Antibody substitutions against a Bordetella ansorpii transposase domain protein

The target is the transposase InsH N-terminal domain-containing protein from Bordetella ansorpii.

Target sequence: MKEPSMNAISMVDLDRTLSMSVARARHRPLLVKNRHKPWVWLVSHETWWRERQYLEYISDTHPLMILRGRLDRLLQDSHRADTLTQLAAQLNLKIDPQVLCRALCLQAAHAIQSIQMLYENIGYNMAYRHFVGVDTCVALWAYAEFEHEVRQIAGCHLVADLIDFAVAQSTAMPRAEGEFRSPGGYDHTVQAGVSISEDCDCGLKCLPPRVR

Starting antibody Fv, each chain numbered sequentially: VH: EVKLHQSGAELVNPGASVKISCKAPGYLSFFLYVEWVKQRPGHGLEWIGEINEQTGETNYNEKFKDKATFTADTSSNTAYMQLSSLTSDDSAVYYCAKGSYQYWGQGTTVTVSS VL: DIELTQSPSSMYASLGERVTITCKASQDISSYLNWFQQKPGKSPKTLIYHAEFLADGVPSRFSGSGSGQDYSLIISSLEFEDMGIYYCLQSLNWPSTFGGGTKLELK

A model of the two together, with the target as the first chain:
Amino acid sequence: MKEPSMNAISMVDLDRTLSMSVARARHRPLLVKNRHKPWVWLVSHETWWRERQYLEYISDTHPLMILRGRLDRLLQDSHRADTLTQLAAQLNLKIDPQVLCRALCLQAAHAIQSIQMLYENIGYNMAYRHFVGVDTCVALWAYAEFEHEVRQIAGCHLVADLIDFAVAQSTAMPRAEGEFRSPGGYDHTVQAGVSISEDCDCGLKCLPPRVR
Amino acid sequence: EVKLHQSGAELVNPGASVKISCKAPGYLSFFLYVEWVKQRPGHGLEWIGEINEQTGETNYNEKFKDKATFTADTSSNTAYMQLSSLTSDDSAVYYCAKGSYQYWGQGTTVTVSS
Amino acid sequence: DIELTQSPSSMYASLGERVTITCKASQDISSYLNWFQQKPGKSPKTLIYHAEFLADGVPSRFSGSGSGQDYSLIISSLEFEDMGIYYCLQSLNWPSTFGGGTKLELK
């Protein structure tokens, strides 16, 4: 039985006919097979862009977009940005520390009961995913990796301060339909204990306290 | 706009201790830090210190390190400050605050008799 | 410790007047500055947090600005209920410190 040639090509044929195959992909997605198994899709820039625009639309008046903008203004401050970079290095974080910070702010602002629920909501809710700053077309981190790193930074004073900012901002804004806040906060009691060099004045508030 | 509820006024003898409570309603329990502040009549405000209610970690102003002790009970959303070895200089109004000082308690007046 | 110097220490102003109170920090505090008002016998009331954000329930005639070491609280049109003492607070470094206050009185 002949394999349909219109929307699929082998790795060997792709290598042999690269320019023609790319031209085919401009018109409709082209499935590349490796040893008769689906491997990758070749898609046009226009198709990729159209699908992403559709998936990524969120109103500028959405409460989460307003909160994200205000939080970004604080995070763009060079002192805060440098402190988060230093924290990420000291804790050997693999996930962008701003992403982790926004996730914790989201958890608190929307009263998400656990880190597991936070992770799942980021995976299912496009507005949450956009708020946190995760590409909608990319697989999330493993849960264990996310949970570990969120717990590491949650005790940092800078992160705690941004969480309190997000809570304060969210109490002043209307909630999206069906959302609620419950008492008791969120599941993140693990403190990230780090020793920072005594040469940075701002570091005393922006990292876990130097408890001696 | 008193949003945090503190325990009532205290009249105590020199050398005694007092324990002041600060209870948050459920909708303010998401804030992590409780700040403690002292105000004497005719004086400004002094920061005593803070406690992270979730972790129990504390930061004290060096002036108050031997005077104040913070604790928190997360099950009741209540933070505590104990003041020990009281003197007349400790006579003041003591406030708690949460949410980076956005929400304040009503204050607790401590009077140390001579 | 970071010292906060408020200016003026007291002032008189008329209803409807624009009022500016300043707070100068002894070092860069990266907008970790709050403004609050206190009336006699009352708890402090927060007006501005993080230098520029209006606290919940605070009238829009209040605003905050500044960066680095220099910060201002602005009342665009003074009203009778605005009388009281105004304080700034920095929360960047331990210990957190307060300004000496600005007493605002009706002329």

Every structure and every change in binding here is computed, not measured.

1. Would the H:F30L plus L:L92F variant bind weaker than the starting design, or stronger? Prediction: stronger, most likely. In heavy-chain (H:) CDR-H1, H:Leu30 keeps only Val167 of the broad target patch that H:Phe30 covered (target residues carry no prefix). In light-chain (L:) CDR-L3, L:Phe92 rests against His79, which leucine only grazed. Ring-to-ring packing may help, but the pose shifts and neither substitution is tested alone. Both are carried forward as the running best.

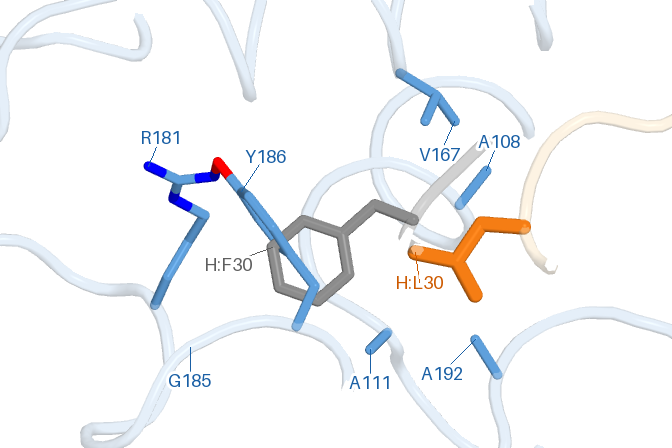
H:F30L near Ala111, Val167 and Arg181, with the old side chain gray, the new one orange and target residues blue. Only one of the repeated predictions is pictured each time, with dashes for its possible hydrogen bonds; a bond that most other predictions lack is treated as absent in the text.

2. Is the H:Y27P plus H:L30I variant a gain or a loss for binding? Prediction: seemingly neither; a wash. In CDR-H1, proline gives up the contact of H:Tyr27 with Thr171, while H:Ile30 meets Val167 as leucine did, despite a shifted pose. Either aliphatic shape appears to suit that valine. The running best stands.

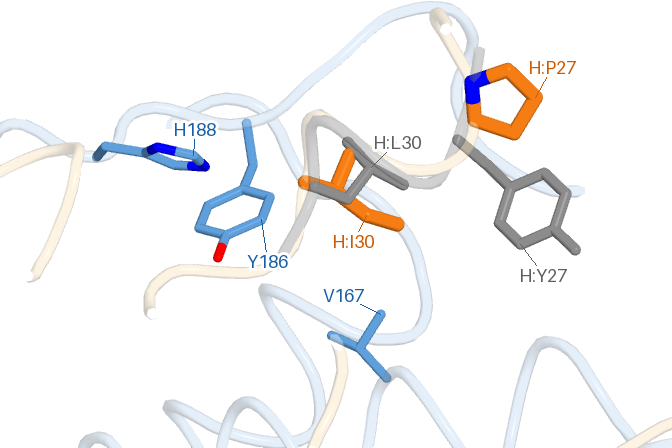
H:L30I and H:Y27P near Val167, Tyr186 and His188, with the old binder overlaid on the new pose.

3. How should the H:L30T plus H:L32P variant rank against the running best in binding? Prediction: far below it. H:Thr30 leaves Val167 for Tyr186, and H:Pro32 loses leucine's packing on Ala160 and Ile163 and its backbone hydrogen bond to Asp164. Proline has no amide hydrogen and may distort CDR-H1, whose neighbouring residues also lose contacts, though threonine could share the blame. Neither is kept.

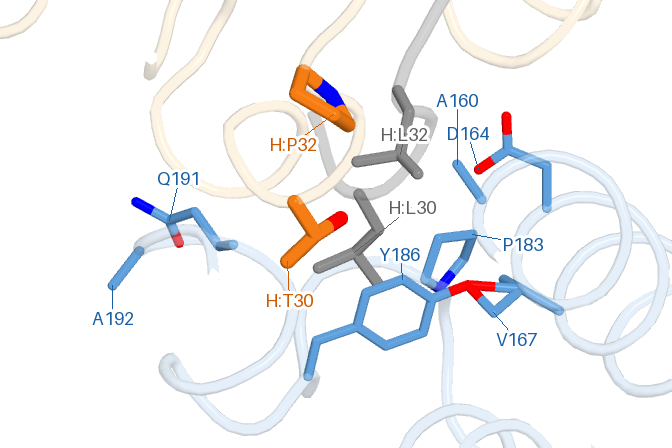
H:L30T and H:L32P near Ala160, Asp164, Val167 and Tyr186.

4. Does the H:E50M variant bind less well than the running best? Prediction: no, about as well. Methionine cannot replace the hydrogen bond from H:Glu50, in CDR-H2, to His157, and H:Tyr33 also leaves that histidine. In the shifted pose H:Ser100 bonds to Asp161, perhaps compensating. Glutamate stays.

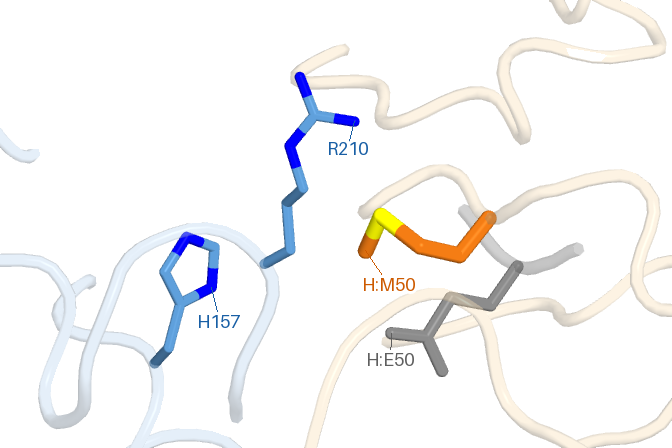
H:E50M near His157 and Arg210.

5. Does L:F92K with L:W94E sacrifice binding strength? Prediction: yes, strength is sacrificed. In CDR-L3, L:Lys92 still lies against His79, but L:Glu94 only brushes His157, where tryptophan packed, and forms no salt bridge with nearby Arg210 or Arg212. Charged side chains seem poor replacements for these rings, though their effects cannot be separated. The pair is dropped.

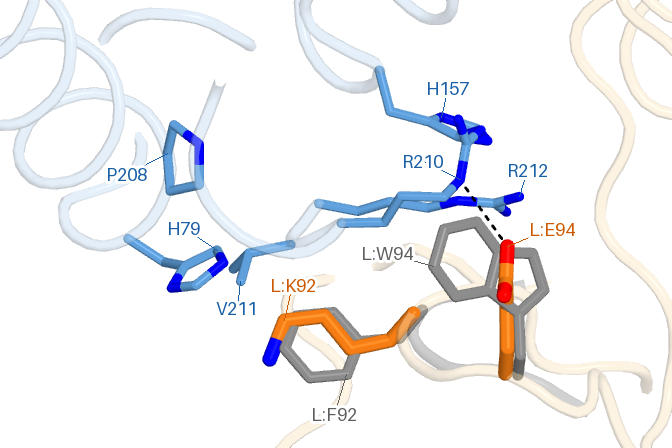
L:W94E and L:F92K near His79, His157, Arg210 and Arg212.

6. Suppose H:G26E and L:F92W were introduced. What would happen to binding? Prediction: it would probably weaken. H:Glu26 adds only glancing contact between CDR-H1 and Pro183 and Gly184. L:Trp92 stays on His79, while L:Ser30 gains a bond to Asp77 and L:Phe53 slips off Arg73. These contacts do not clearly explain the decline, and neither substitution is kept.

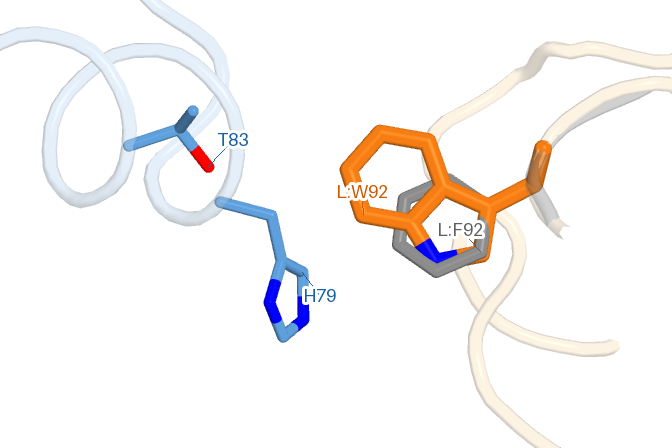
L:F92W near His79 and Thr83, with the old binder overlaid on the new pose.

7. Would the L:F53A variant bind weaker than the running best, or stronger? Prediction: much weaker, most likely. L:Phe53, in CDR-L2, lies against Arg70, Arg73 and Phe165; with alanine, no reliable binding arrangement emerges. A ring can cover both arginine side chains and an aromatic partner, as a methyl group cannot, so this looks like an anchor. Phenylalanine stays.

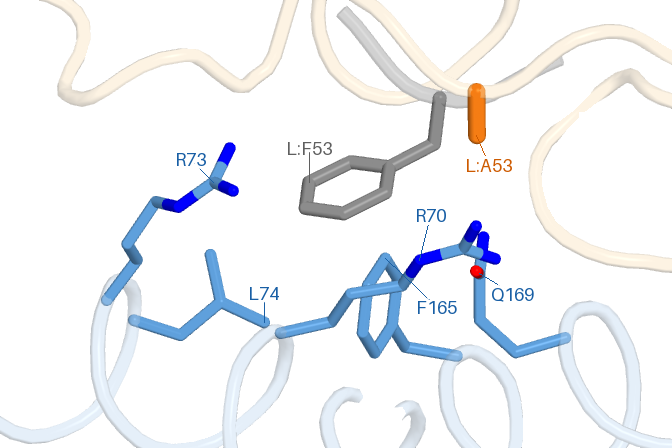
L:F53A near Arg70, Arg73, Leu74 and Phe165.

8. Is the L:Y32K plus L:F53D variant a gain or a loss for binding? Prediction: seemingly a large loss. The complex cannot be modelled with confidence. Lysine puts positive charge where L:Tyr32, in CDR-L1, packed against and hydrogen-bonded to Arg80. Aspartate might seem suited to Arg70 and Arg73, but it removes the ring whose loss was already costly in variant 7. Both are discarded.

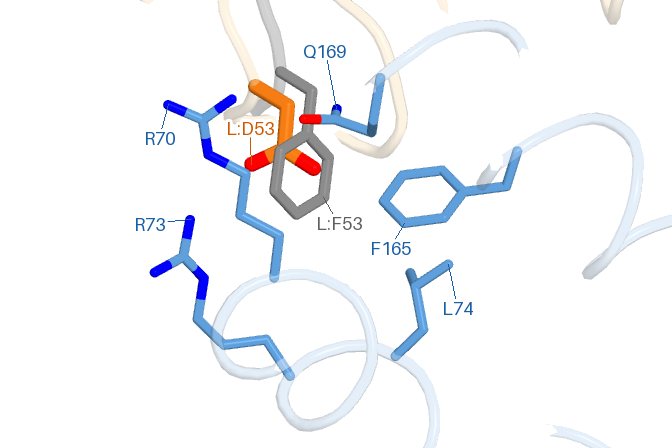
L:F53D near Arg70, Arg73 and Phe165, with the variant overlaid on the earlier pose.

9. How should H:Y27P alone rank against the running best in binding? Prediction: level with it. Proline again abandons Thr171, suggesting that this CDR-H1 contact contributes little and that H:L30I was also roughly neutral in variant 2. The running best is unchanged.

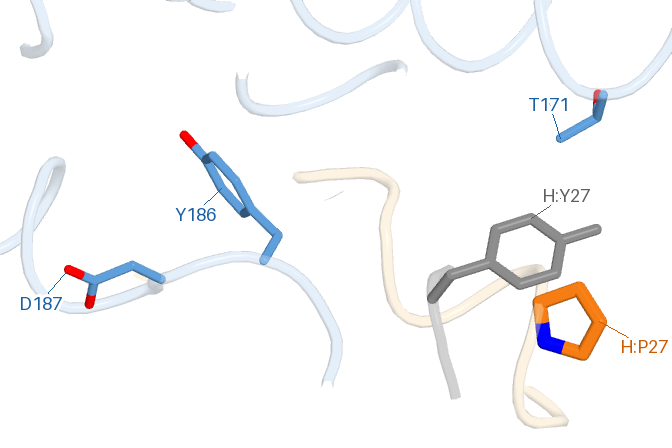
H:Y27P near Thr171, Tyr186 and Asp187.

10. Does the L:S91G variant bind less well than the running best? Prediction: no, about as well. Neither serine nor glycine holds a steady target contact from this CDR-L3 position. H:Tyr27 leaves Thr171 and H:Tyr33 loses a hydrogen bond to His157, apparently at little cost. Serine stays.

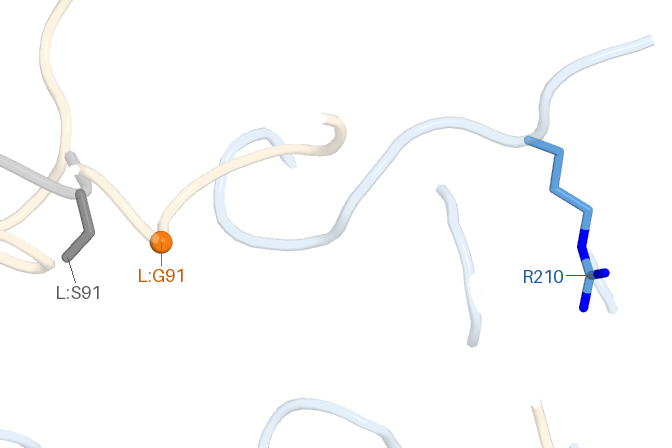
L:S91G near Arg210.

11. Does L:N93S sacrifice binding strength? Prediction: no, strength is roughly preserved. In CDR-L3, L:Ser93 settles against Val211, which asparagine only skimmed. A small polar residue probably buries too little of the valine to matter. The substitution is not adopted.

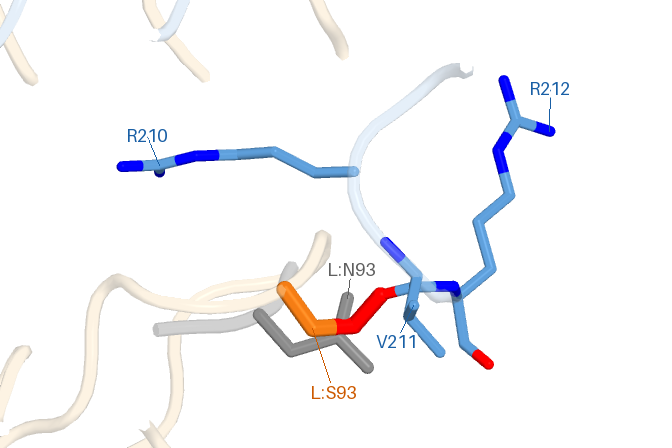
L:N93S near Arg210, Val211 and Arg212.

12. Suppose H:Q102R and L:W94Y were introduced. What would happen to binding? Prediction: it would probably weaken. In CDR-H3, glutamine grazed Ala168, and H:Arg102 is similarly loose, with no salt bridge to nearby Asp164. L:Tyr94 lies on Arg210 instead of tryptophan's partner, His157. The pose shifts, bringing L:Tyr32 to Arg212 but pulling H:Leu30 off Val167 and H:Leu32 off Ile163. Lost nonpolar packing may be the cost, from either substitution. Neither is kept.

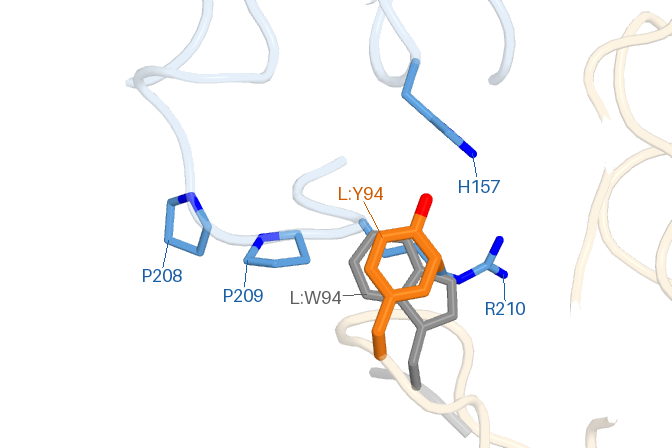
L:W94Y near His157, Pro209 and Arg210.

13. Would the L:S30K plus L:F92E variant bind weaker than the running best, or stronger? Prediction: weaker, most likely. In CDR-L1, L:Lys30 keeps serine's backbone bond to Arg80 and adds packing on Asp77 and His79, without a salt bridge. L:Glu92 leaves His79 and scarcely reaches Arg212. Losing the phenylalanine is a plausible cause, though it is not isolated. The running best stands.

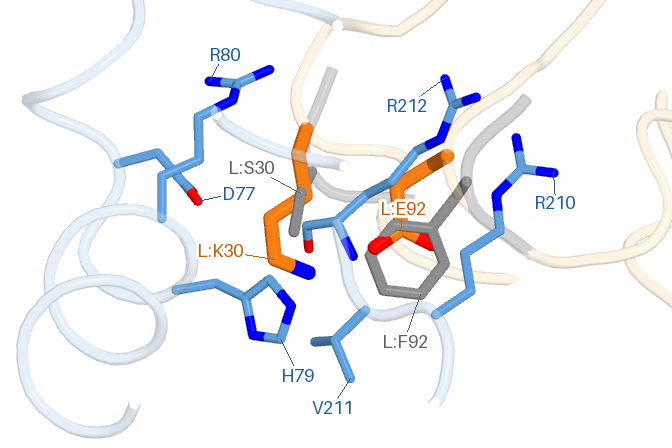
L:S30K and L:F92E near Asp77, His79, Arg80 and Arg212.

14. Is the L:Y32S variant a gain or a loss for binding? Prediction: seemingly a gain. Serine gives up tyrosine's packing on Arg80 but still hydrogen-bonds to it, and neighbouring L:Ser30 gains a bond to Asp77. A compact hydroxyl may let CDR-L1 sit more comfortably against this charged loop and helix. This becomes the running best.

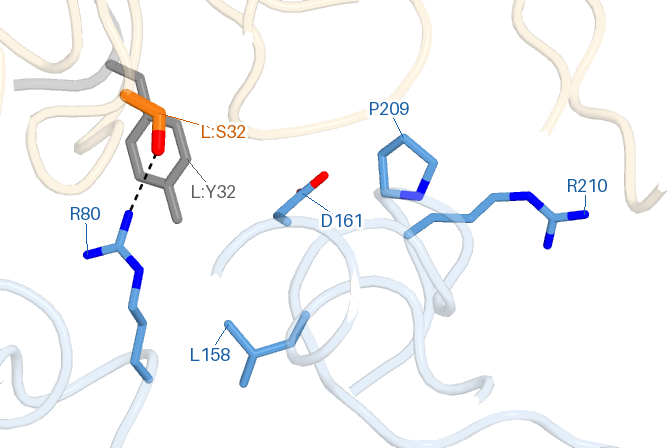
L:Y32S near Arg80, Leu158 and Asp161.

15. How should the H:F31L plus L:F53Y variant rank against the running best in binding? Prediction: above it. L:Tyr53 keeps a ring on Arg70 and Phe165, and now hydrogen-bonds to Arg73, as its added hydroxyl would allow. In CDR-H1, H:Leu31 retains Val167 but releases Asp164 and Ala168. As the pose shifts, H:Ser100 takes over hydrogen bonding to Asp164 from H:Leu32, which also leaves Ala160 and Ile163, and H:Leu30 reaches Ala108. Either substitution could be responsible, and both are carried forward.

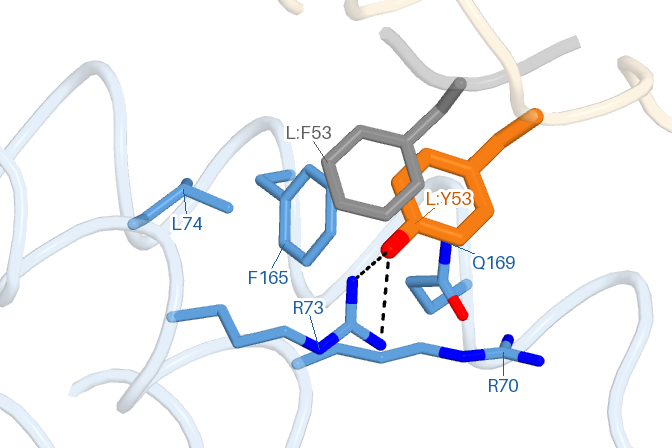
L:F53Y near Arg70, Arg73 and Phe165.

16. Does the H:G99R variant bind less well than the running best? Prediction: yes, far less well. In CDR-H3, where glycine hardly met Asp164, arginine forms salt bridges with Asp161 and Asp164. Yet the pose shifts, H:Ser100 loses its bonds to Asp164, and H:Glu50 stops packing on His157. The bulky side chain probably disrupts a close fit worth more than the charge pairing. Glycine stays.

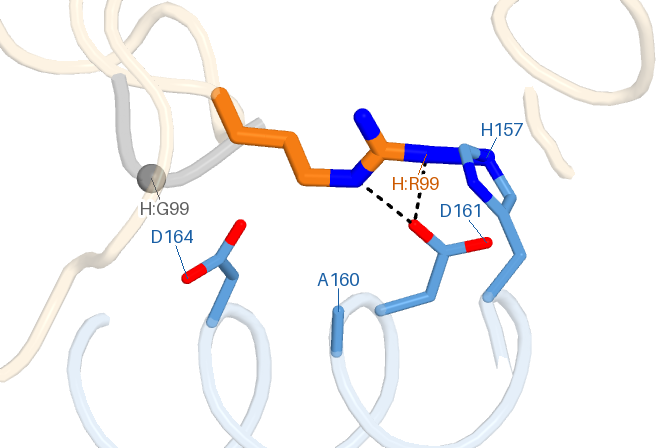
H:G99R near His157, Asp161 and Asp164.

17. Does H:L32A with H:G99D sacrifice binding strength? Prediction: yes, a great deal. No trustworthy pose is found. H:Leu32 was only brushing Ala154, though it may support CDR-H1. Aspartate at H:99 would add bulk and like charge beside Asp164, consistent with a need for glycine, but its effect is not isolated. Neither is kept.

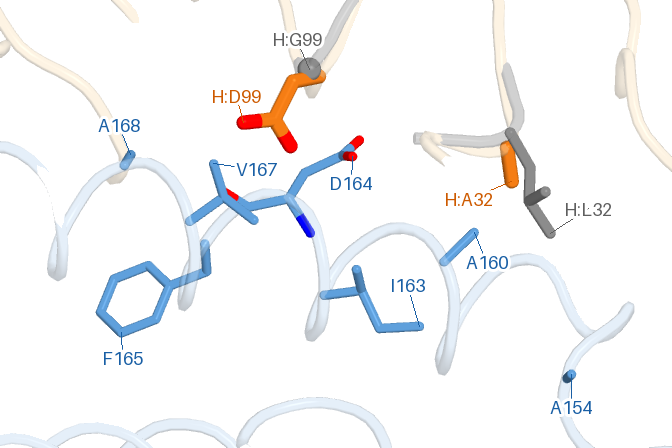
H:G99D and H:L32A near Ala154, Ile163 and Asp164, with the variant overlaid on the earlier pose.

The overall best is variant 15, carrying H:F30L, H:F31L, L:Y32S, L:F53Y and L:L92F. It is predicted to bind far better than the starting design, with a confidently modelled interface.

Final sequence: VH: EVKLHQSGAELVNPGASVKISCKAPGYLSLLLYVEWVKQRPGHGLEWIGEINEQTGETNYNEKFKDKATFTADTSSNTAYMQLSSLTSDDSAVYYCAKGSYQYWGQGTTVTVSS VL: DIELTQSPSSMYASLGERVTITCKASQDISSSLNWFQQKPGKSPKTLIYHAEYLADGVPSRFSGSGSGQDYSLIISSLEFEDMGIYYCLQSFNWPSTFGGGTKLELK

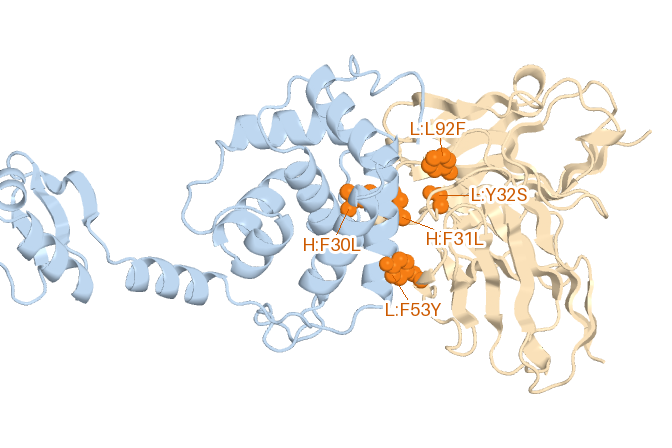
The final complex, with the target pale blue, the binder pale orange and side chains that differ from the start as orange spheres.

What does this target want from a binder? The predictions favor an aromatic ring at L:53 against Arg70, Arg73 and Phe165, with L:Tyr49 and L:His50 also surrounding Phe165 in the final model. They favor small hydroxyl side chains at L:30 and L:32, facing Asp77 and Arg80, and glycine at H:99 beside H:Ser100, which bonds to Asp164.

With less certainty, because the substitutions came in pairs, they favor phenylalanine at L:92 on His79, tryptophan at L:94 against His157 and Arg210 to Arg212, and leucines at H:30 and H:31, on Gln107 and Ala108 and on Val167 respectively. H:27, H:50, L:91 and L:93 tolerate the changes tried.

The predictions argue against removing the L:53 ring, crowding H:99 and, more tentatively, placing proline at H:32. They also discourage adding charge merely because an opposite charge is nearby: every variant that introduced a charged residue is predicted to bind less well, even the one that formed new salt bridges.